A tryptophan in the C-terminal loop offers a broad aromatic surface at this site on a cupin domain-containing protein from Burkholderia. The site also takes in an N-terminal stretch of hydrophobic and charged residues and a short loop containing proline, phenylalanine and glycine. The binder is an antibody Fv. All structures and binding effects described here come from a computational model, not from laboratory measurement.

Target sequence: MQIVDVLGIAGQIDVRYFNRVVARSGDQVVRMSVMTEPFGWHRHDNADEVFVGIDGTLVLEVLEGDAVACVRLQRGQLATVPRGTVHRTRPEGGRSVNLTVESADASTEWCDGPAT

Starting design: VH: EVQLVESGGGLVQPGGSLRLSCAASGFRLSNYPMNWVRQAPGKGLEWVGEISMDSKDGTTHYAESVKGRFTISRDDSKNSLYLQMNSLKTEDTAVYYCARLFFPPGGKSKNNNPSDPWGQGTTVTVSS VL: DIVMTQTPLSLSVTPGQPASISCKSSQSLELLFEQSYTNWVLQKPGQSPQRLIYENSYRDSGVPDRFSGSGSGTDFTLKISRVEAEDVGVYYCMQDLKIVTFGQGTKLEIK

In silico complex, binder last:
Amino acid sequence: MQIVDVLGIAGQIDVRYFNRVVARSGDQVVRMSVMTEPFGWHRHDNADEVFVGIDGTLVLEVLEGDAVACVRLQRGQLATVPRGTVHRTRPEGGRSVNLTVESADASTEWCDGPAT
Amino acid sequence: EVQLVESGGGLVQPGGSLRLSCAASGFRLSNYPMNWVRQAPGKGLEWVGEISMDSKDGTTHYAESVKGRFTISRDDSKNSLYLQMNSLKTEDTAVYYCARLFFPPGGKSKNNNPSDPWGQGTTVTVSS
Amino acid sequence: DIVMTQTPLSLSVTPGQPASISCKSSQSLELLFEQSYTNWVLQKPGQSPQRLIYENSYRDSGVPDRFSGSGSGTDFTLKISRVEAEDVGVYYCMQDLKIVTFGQGTKLEIK
């Protein structure tokens, strides 16, 4: 058993986007993200994705029909994006750190996002 | 069909200016990071700069060789990317490509990784 | 800017034989948990470049499994296990740690 110091690791990361598996539980993985720029519109048709706010504010944008719903995840807050839901993420205030929990077999379908 | 088409290249004297355009079809430019990459005659690829997808005007980053002289912008209503080139030097002679450079996270299965479309390029020649 | 140095700059390979291209970076392209910012791009004759490998070892969609990327830290390798005629072109390593830089390119030709 090893401790993963998510905040300590994030402090060593100075890139636009970091995303790696940091823990596993059965067929689920925990991924850590550090970002200073948005991550593009996509969906996971075979997996729900739980987002957990760790540091800074993560803006989670979700398509609902033609409209975009925004959810802000701060430290200690979490939300689930159901499978098939088109979404993207971006940091608010220049930088964010979050975890995700999802199936190890999660697939990604890249999307165009909302019409503008 | 995803497509990028550059235009605006030509012959210019050192110290001159040109404005390159890149028209996108089949996708919305504002949903992806967009890049300019150039290739000097007989040479390799050189990244020129990028504009991010998130903000209305986009955050830009530039190669050190062009910083302060080149400006990237985007017009979402025309789905077009631009490169304003000022104070041109002979070493700026190249074919200029616009490109969508998208670096997906590893370790997830991918069904339809976006292609990284590049345009066909537009030639800029800087000579006295 | 991070400098990417490729070797060799030119390769001539008999069809069916392996090929190997090395790339060195002026600073580490890896972070914790093996996050990598090393990529490989192919520009076929008369065509625009196309991505082959991202994050050091992940093949892009539609890239044959005869292509593989490996390496760590500052030293990276692209291997083609059995070169085919359609593999001719110029191969670039490139990094996207913060901004993007390309190696000089390696021209692959068929004997």
């Amino acid at each position: 058993m090893q401790i993963v110091d998510v905040l300590g690791i994030a402090g060593q990361i100075d890139v636009r986007y970091f995303n790696r598996v940091v823990a596993r539980s059965g067929d689920q993985v925990v991924r850590m993200s550090v970002m200073t720029e948005p991550f593009g519109w996509h969906r996971h048709d075979n997996a729900d994705e739980v987002f957990v706010g760790i540091d800074g504010t993560l803006v989670l944008e979700v398509l609902e029909g033609d409209a975009v719903a925004c959810v802000r995840l701060q430290r200690g807050q979490l939300a689930t994006v159901p499978r098939g839901t088109v979404h993207r993420t971006r940091p608010e205030g220049g930088r964010s750190v979050n975890l995700t929990v999802e199936s190890a077999d999660a697939s990604t379908e890249w999307c165009d996002g909302p019409a503008t | 069909e995803v497509q990028l088409v550059e235009s605006g290249g030509g012959l210019v004297q050192p110290g001159g200016s040109l404005r390159l355009s890149c028209a996108a079809s089949g996708f919305r430019l504002s949903n992806y990071p967009m890049n300019w990459v150039r290739q000097a005659p007989g040479k390799g690829l050189e990244w020129v700069g990028e504009i991010s997808m998130d903000s209305k005007d986009g955050t830009t980053h530039y190669a050190e060789s062009v910083k302060g002289r080149f400006t990237i912008s985007r017009d979402d209503s025309k789905n077009s990317l631009y490169l304003q080139m000022n104070s041109l030097k002979t070493e700026d002679t190249a074919v200029y490509y616009c490109a969508r450079l998208f670096f997906p996270p590893g370790g997830k299965s991918k069904n339809n990784n976006p292609s990284d479309p590049w345009g066909q390029g537009t030639t800029v020649t800087v000579s006295s | 800017d991070i400098v990417m140095t490729q070797t060799p700059l030119s390769l001539s390979v008999t069809p069916g034989q392996p090929a190997s291209i090395s790339c060195k970076s002026s600073q580490s392209l890896e972070l914790l948990f093996e996050q990598s910012y090393t990529n490989w791009v192919l520009q076929k004759p008369g065509q625009s470049p196309q991505r082959l490998i991202y994050e050091n070892s992940y093949r892009d969609s539609g890239v044959p499994d005869r292509f593989s990327g490996s390496g760590s830290g500052t030293d990276f390798t692209l291997k083609i296990s059995r070169v085919e005629a359609e593999d001719v072109g110029v191969y670039y390593c490139m990094q996207d740690l913060k901004i993007v830089t390309f190696g000089q390119g390696t021209k692959l030709e068929i004997k």

Numbering is sequential along each chain and follows no antibody scheme. Binder residues carry the prefix VH or VL, and residues without a prefix belong to the target. Each variant is compared with the parent, meaning the best design so far.

The first variant, VH S109N in CDR-H3, leaves predicted binding unchanged. The serine rests against S107 and forms a backbone hydrogen bond with A106, whereas the asparagine only grazes T108. The neighboring VH K108 also loses its salt bridge to E49. These contacts appear to contribute little, and the starting design remains the parent.

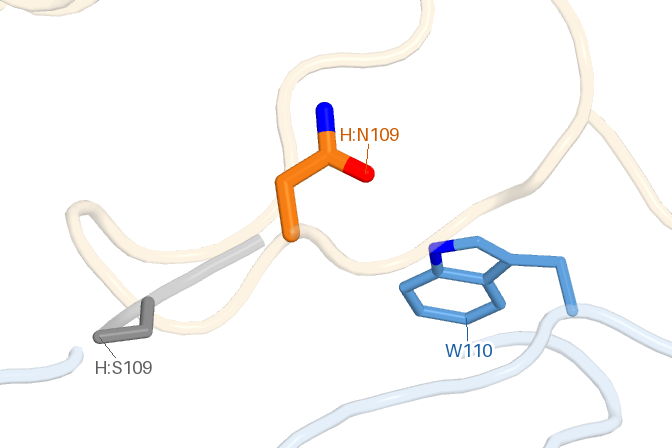
VH S109N is shown near target W110, with the old side chain in gray, the new one in orange and target residues in blue. The close-ups each come from a single predicted structure, whose polar contacts are dashed; the text goes by what most predictions agree on, which may be fewer bonds.

When VH M53A and VH D54K in CDR-H2 are combined with VL Q35V in CDR-L1, predicted binding is greatly reduced. In the parent, the methionine covers P38, F39 and G40, the aspartate pairs with R88 and R90, and the glutamine lies against F18 and R20 while hydrogen bonding to the N19 backbone. The variant cannot be placed reliably on the target. Lost packing, a lysine facing arginines and a missing amide are all plausible causes, but they cannot be separated. The parent is kept.

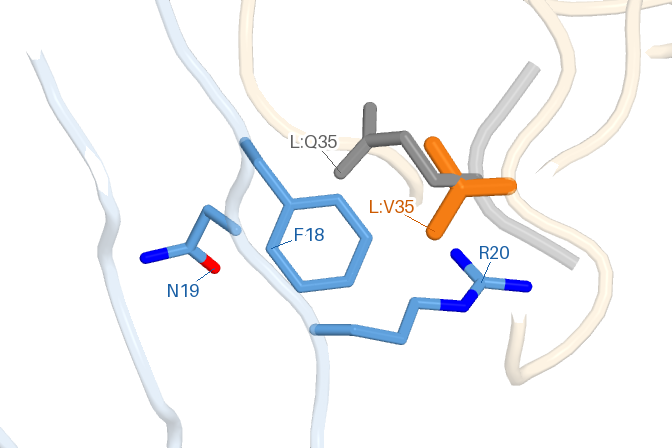
VL Q35V is shown with target F18, N19 and R20.

The next variant carries VH R28T in CDR-H1, VH K108Q in CDR-H3 and VL V100Y in CDR-L3, and predicted binding is improved. The arginine's contacts along D112 to A115 give way to a threonine that touches T116 and bonds to D112 through its own backbone. The glutamine stays against R31, exchanging the lysine's salt bridges to E49 and E102 for a hydrogen bond to E102. The tyrosine reaches R16 with a hydrogen bond, where the short, nonpolar valine has no lasting contact. Elsewhere, framework residue VH H61 gains a hydrogen bond to E37. The added polar contacts may explain the gain, although no single mutation can be credited. All three pass into the new parent.

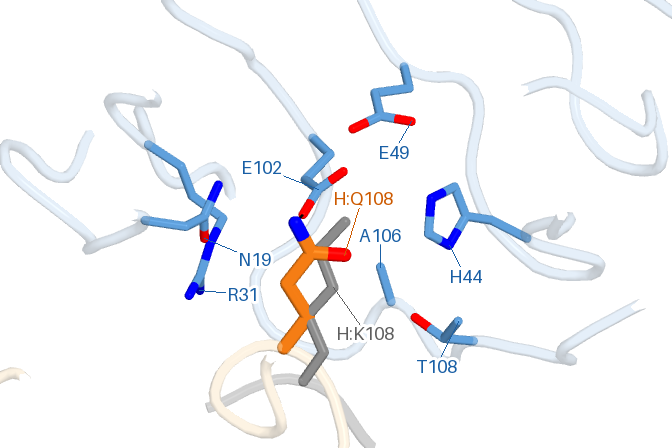
VH K108Q is shown among target residues including R31, E49 and E102.

With VH F102P in CDR-H3, predicted binding is about the same. The phenylalanine lies against G40 and W110, and the proline makes no persistent contact. However, VH P104 now meets Y17 and F39, and VH P105 shifts from F39 to R16, so rearrangement of the loop may compensate for the missing ring. The mutation is not carried forward.

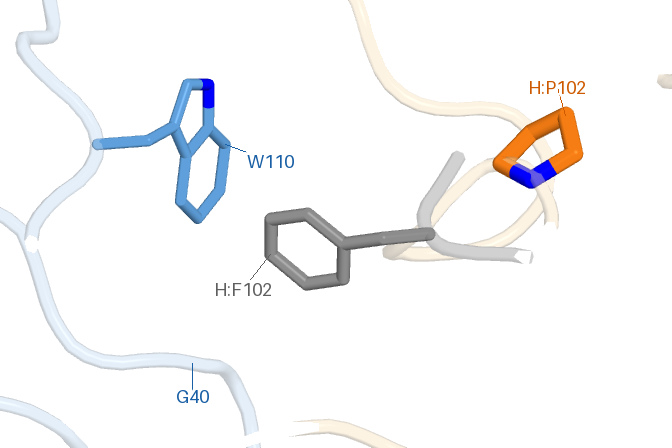
VH F102P is shown with target G40 and W110.

VH N31V, in CDR-H1, reduces predicted binding. The asparagine touches W41 and G113 and hydrogen bonds to D112 and the P114 backbone. Valine still fits against W41 and D112, but its side chain cannot form hydrogen bonds, and the bond between VH T28 and D112 disappears as well. The target's polar tail seems to need more than a partner of suitable size, and the asparagine stays.

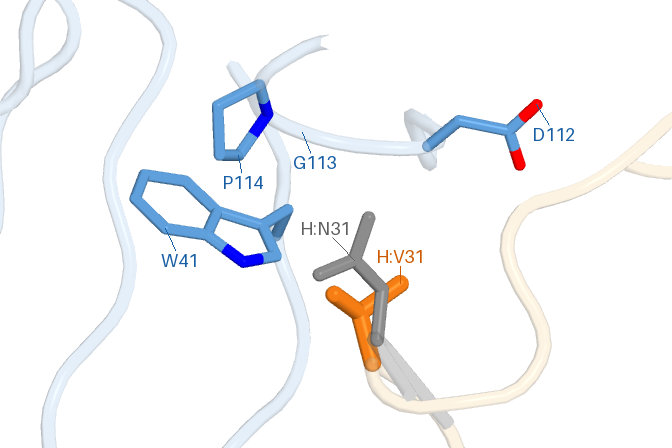
VH N31V is shown with target W41, D112, G113 and P114.

For VL Y37W in CDR-L1, predicted binding is sharply reduced. The parent's tyrosine hydrogen bonds to the backbone of Y17, while the variant yields no dependable arrangement from which to read new contacts. Tryptophan is bulkier and lacks the hydroxyl, so it probably cannot reproduce that bond. The tyrosine is retained.

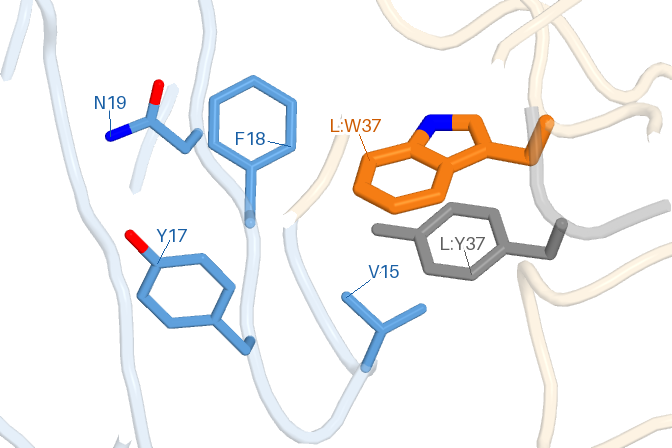
VL Y37W is shown with target V15, Y17, F18 and N19.

Introducing VH P33Y into CDR-H1 improves predicted binding. The proline has no consistent contact with the target. The tyrosine lies against P38 and hydrogen bonds to its backbone, and VH M53 gains contact with R88. Aromatic rings pack well against proline, and a hydroxyl can satisfy an exposed carbonyl, which probably explains why tyrosine suits this spot. This variant becomes the parent.

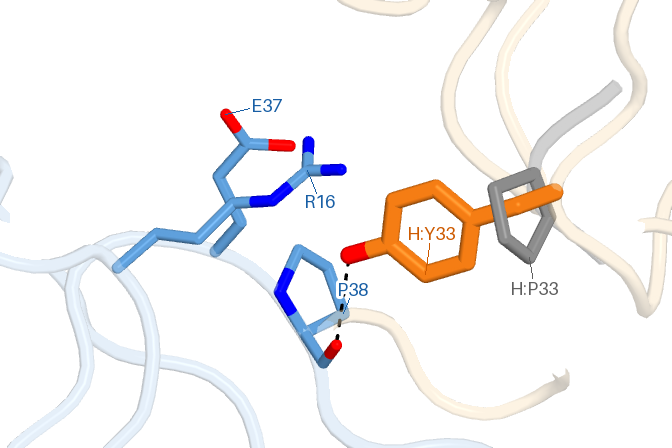
VH P33Y is shown with target R16, E37 and P38.

After VH G107I in CDR-H3, predicted binding is essentially unchanged. The glycine only brushes Y17, whereas the isoleucine settles against F39, and VH N112 gains a backbone hydrogen bond with T108. The added contacts bring no evident benefit, and the structure does not show why. The parent keeps its glycine.

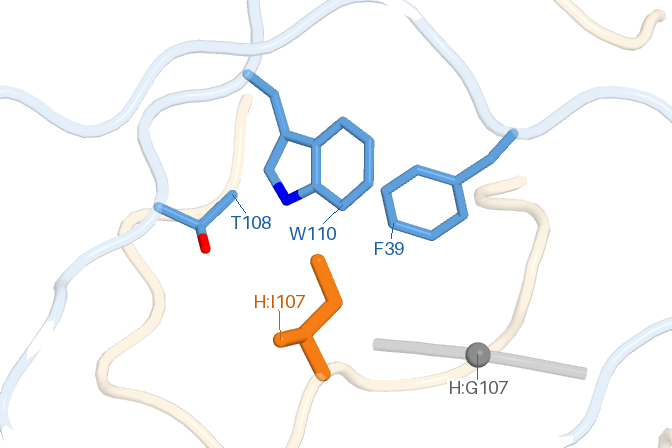
VH G107I is shown with target F39, T108 and W110.

VH N111K, farther along CDR-H3, makes no appreciable difference to predicted binding. Asparagine and lysine both rest against T108, and the new positive charge forms no salt bridge. Since the interface is much the same, a neutral result is reasonable. The mutation is set aside.

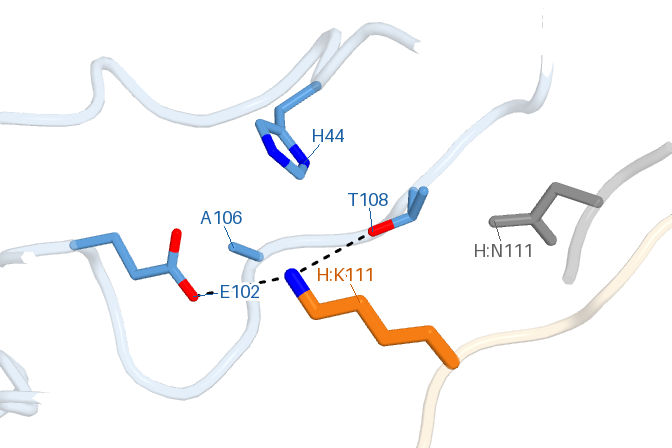
VH N111K is shown with target H44, E102, A106 and T108.

Combining VH Y33F, VH S109Y and VL Y100N reduces predicted binding. The phenylalanine touches E37 in place of P38 and, lacking a hydroxyl, loses the bond to the P38 backbone. VH position 109 has no stable contact with either side chain. The asparagine in VL preserves the hydrogen bond to R16, while VH H61 loses its bond to E37. Weaker engagement of P38 would agree with the result for VH P33Y, but this variant does not isolate that cause. None of the three is kept.

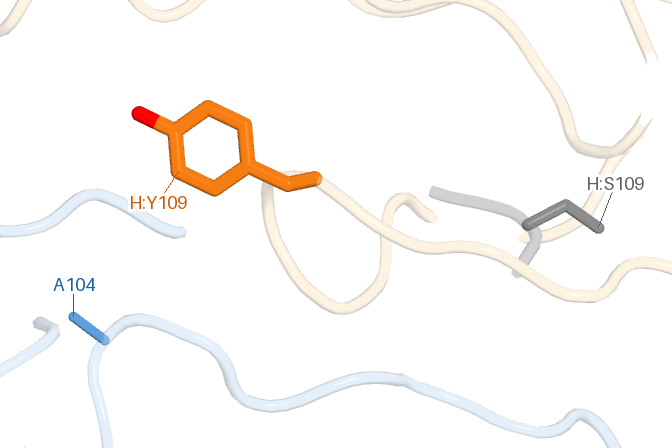
VH S109Y is shown near target A104.

With VH P105E in CDR-H3, predicted binding is reduced. The proline sits against R16, but the glutamate forms no salt bridge with that arginine and only skims F39 and W110. Proline may help to hold the loop in shape, and a carboxylate is probably a poor match for these aromatic neighbors. The proline remains.

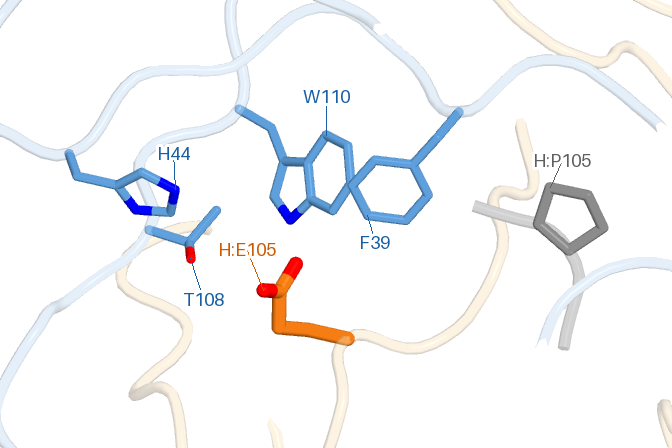
VH P105E is shown with target F39, H44, T108 and W110.

The CDR-L1 mutation VL L31F also reduces predicted binding. Leucine nestles against the hydrophobic pair V15 and F18. Phenylalanine leaves that patch and makes only glancing contact with Q12 and D14, and VL F33 loses touch with V22. The larger, rigid ring apparently fits less well despite being hydrophobic, so leucine is retained.

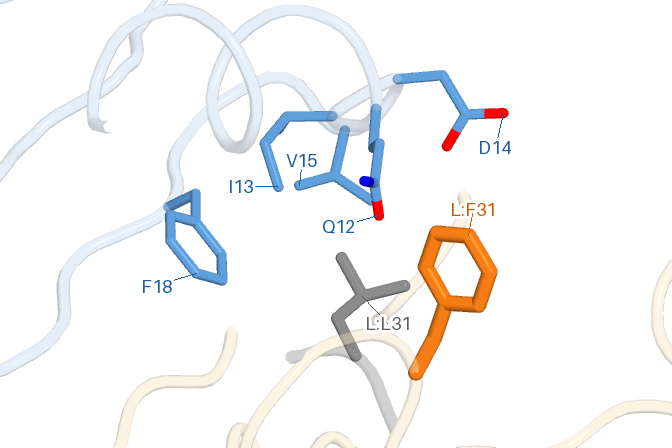
VL L31F is shown with target Q12, I13, D14, V15 and F18.

In a variant joining VH D54S in CDR-H2 with VH K110I and VH N111K in CDR-H3, predicted binding is reduced. The serine gives up the aspartate's salt bridge to R88 and finds no steady replacement. VH position 110 stays at the margin near T108, and the lysine at VH position 111 touches S107 and forms a backbone bond with T108. Because VH N111K alone is neutral, the lost salt bridge is the likeliest cause, though the isoleucine or the combination may contribute. The parent stands.

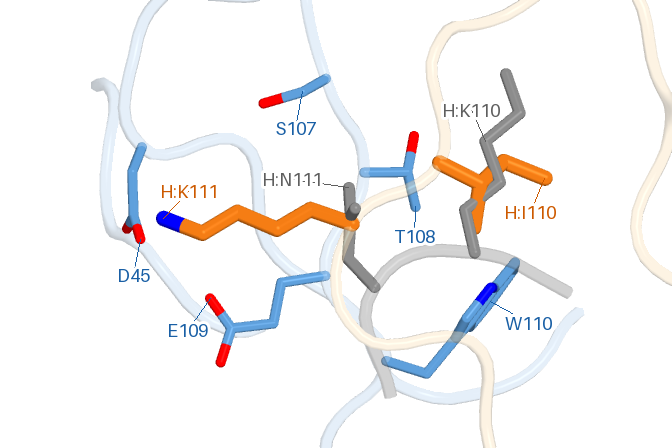
VH K110I and VH N111K are shown with target residues including S107, T108 and W110.

VH N111S leaves predicted binding unchanged. The asparagine's contact with T108 is replaced by a hydrogen bond from serine to W110, and the flanking VH K110 and VH N112 form backbone bonds with T108. With asparagine, lysine and serine performing alike, this CDR-H3 position seems tolerant of polar side chains. The serine is not adopted.

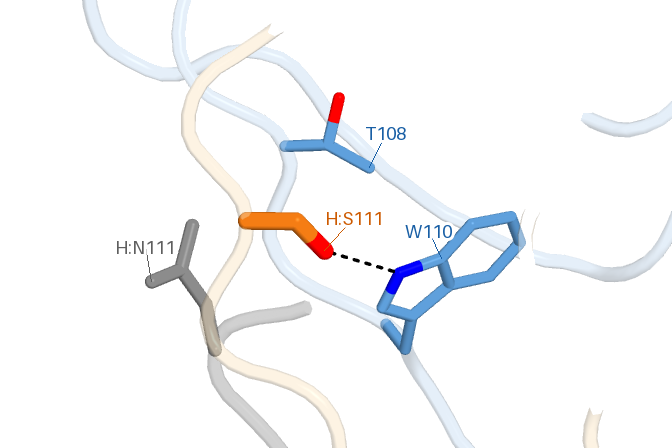
VH N111S is shown with target T108 and W110.

When VH M53Y in CDR-H2 accompanies VL F33W and VL Y37V in CDR-L1, predicted binding is reduced. The new tyrosine keeps the methionine's contacts with P38, F39, G40 and R88 and adds hydrogen bonds to the P38 and G40 backbone. The tryptophan keeps I9 and R20 but loses V22. The valine loses both V15 and the bond to the Y17 backbone, and VL Q35 lets go of F18 and N19. The VL losses plausibly outweigh any VH gain, leaving the value of VH M53Y alone unknown. The variant is discarded.

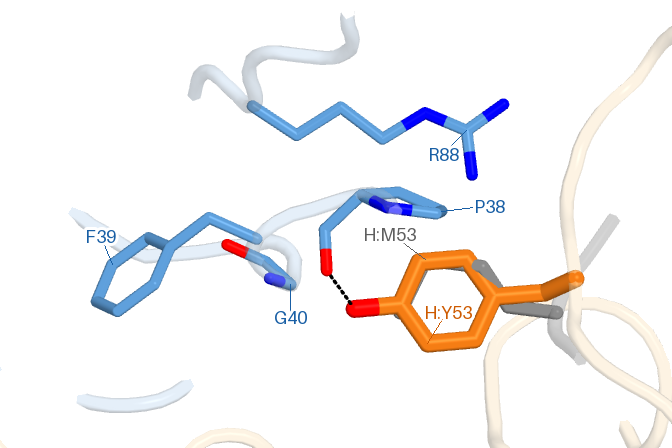
VH M53Y is shown with target P38, F39, G40 and R88.

For VH S109A in CDR-H3, predicted binding is much as before. Neither the parent's serine nor the alanine holds a contact with the target, so removing the hydroxyl appears to cost nothing. The serine stays.

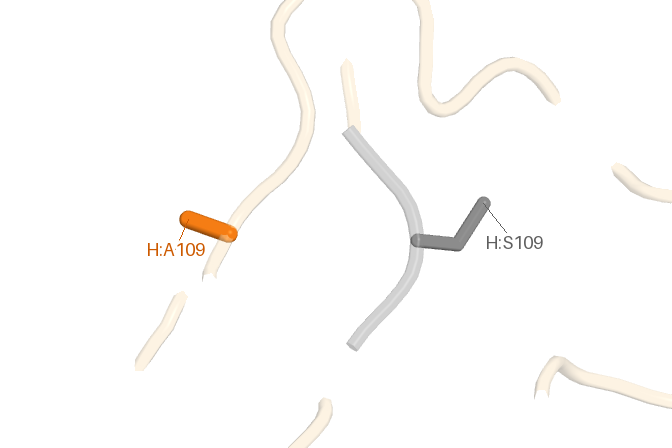
VH S109A is shown with no target residue close enough to be drawn.

The best design overall carries VH R28T, VH P33Y, VH K108Q and VL V100Y. Its predicted binding is greatly improved over the starting design, and its interface is modelled with moderate confidence.

Final design: VH: EVQLVESGGGLVQPGGSLRLSCAASGFTLSNYYMNWVRQAPGKGLEWVGEISMDSKDGTTHYAESVKGRFTISRDDSKNSLYLQMNSLKTEDTAVYYCARLFFPPGGQSKNNNPSDPWGQGTTVTVSS VL: DIVMTQTPLSLSVTPGQPASISCKSSQSLELLFEQSYTNWVLQKPGQSPQRLIYENSYRDSGVPDRFSGSGSGTDFTLKISRVEAEDVGVYYCMQDLKIYTFGQGTKLEIK

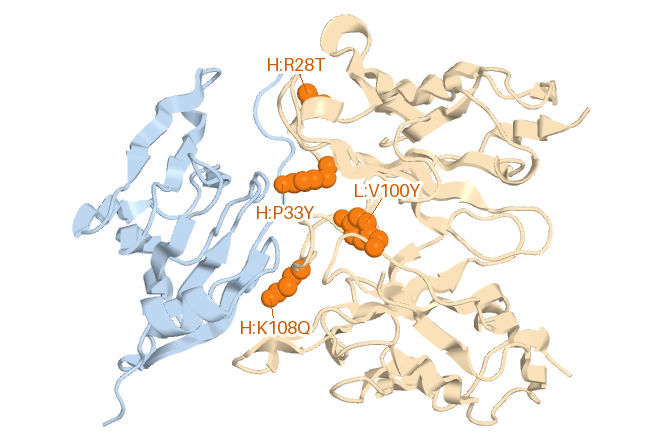
The final complex is shown with the target in pale blue, the binder in pale orange and the mutated side chains as orange spheres.

The predictions favor a binder that combines close packing with hydrogen bonds to this target's exposed backbone. In VH, that means a tyrosine at position 33 against P38 and an asparagine at position 31 beside D112 and P114, supported by VH Y32. VH M53 covers P38 to G40, and an acidic side chain at VH position 54 appears to suit R88. In VL, the preferred residues are a leucine at position 31 on V15 and F18 and a tyrosine at position 37 reaching the Y17 backbone. VL F33 on I9 and V22, VL Q35 at the N19 backbone and VL Y100 at R16 complete this surface, although their mutations are assessed only in combinations. VH E50, VL E55 and VL K98 supply opposite charges to R16, R20 and D14, respectively, and remain untested.

The predictions disfavor removing the polar groups that bond to the target backbone, enlarging the fitted side chains at VL positions 31 and 37, and replacing VH P105 with an acid. Single mutations at VH positions 102, 107, 109 and 111 leave predicted binding about the same, even when they add contacts, so an extra contact in CDR-H3 is not by itself a reason to expect a better design.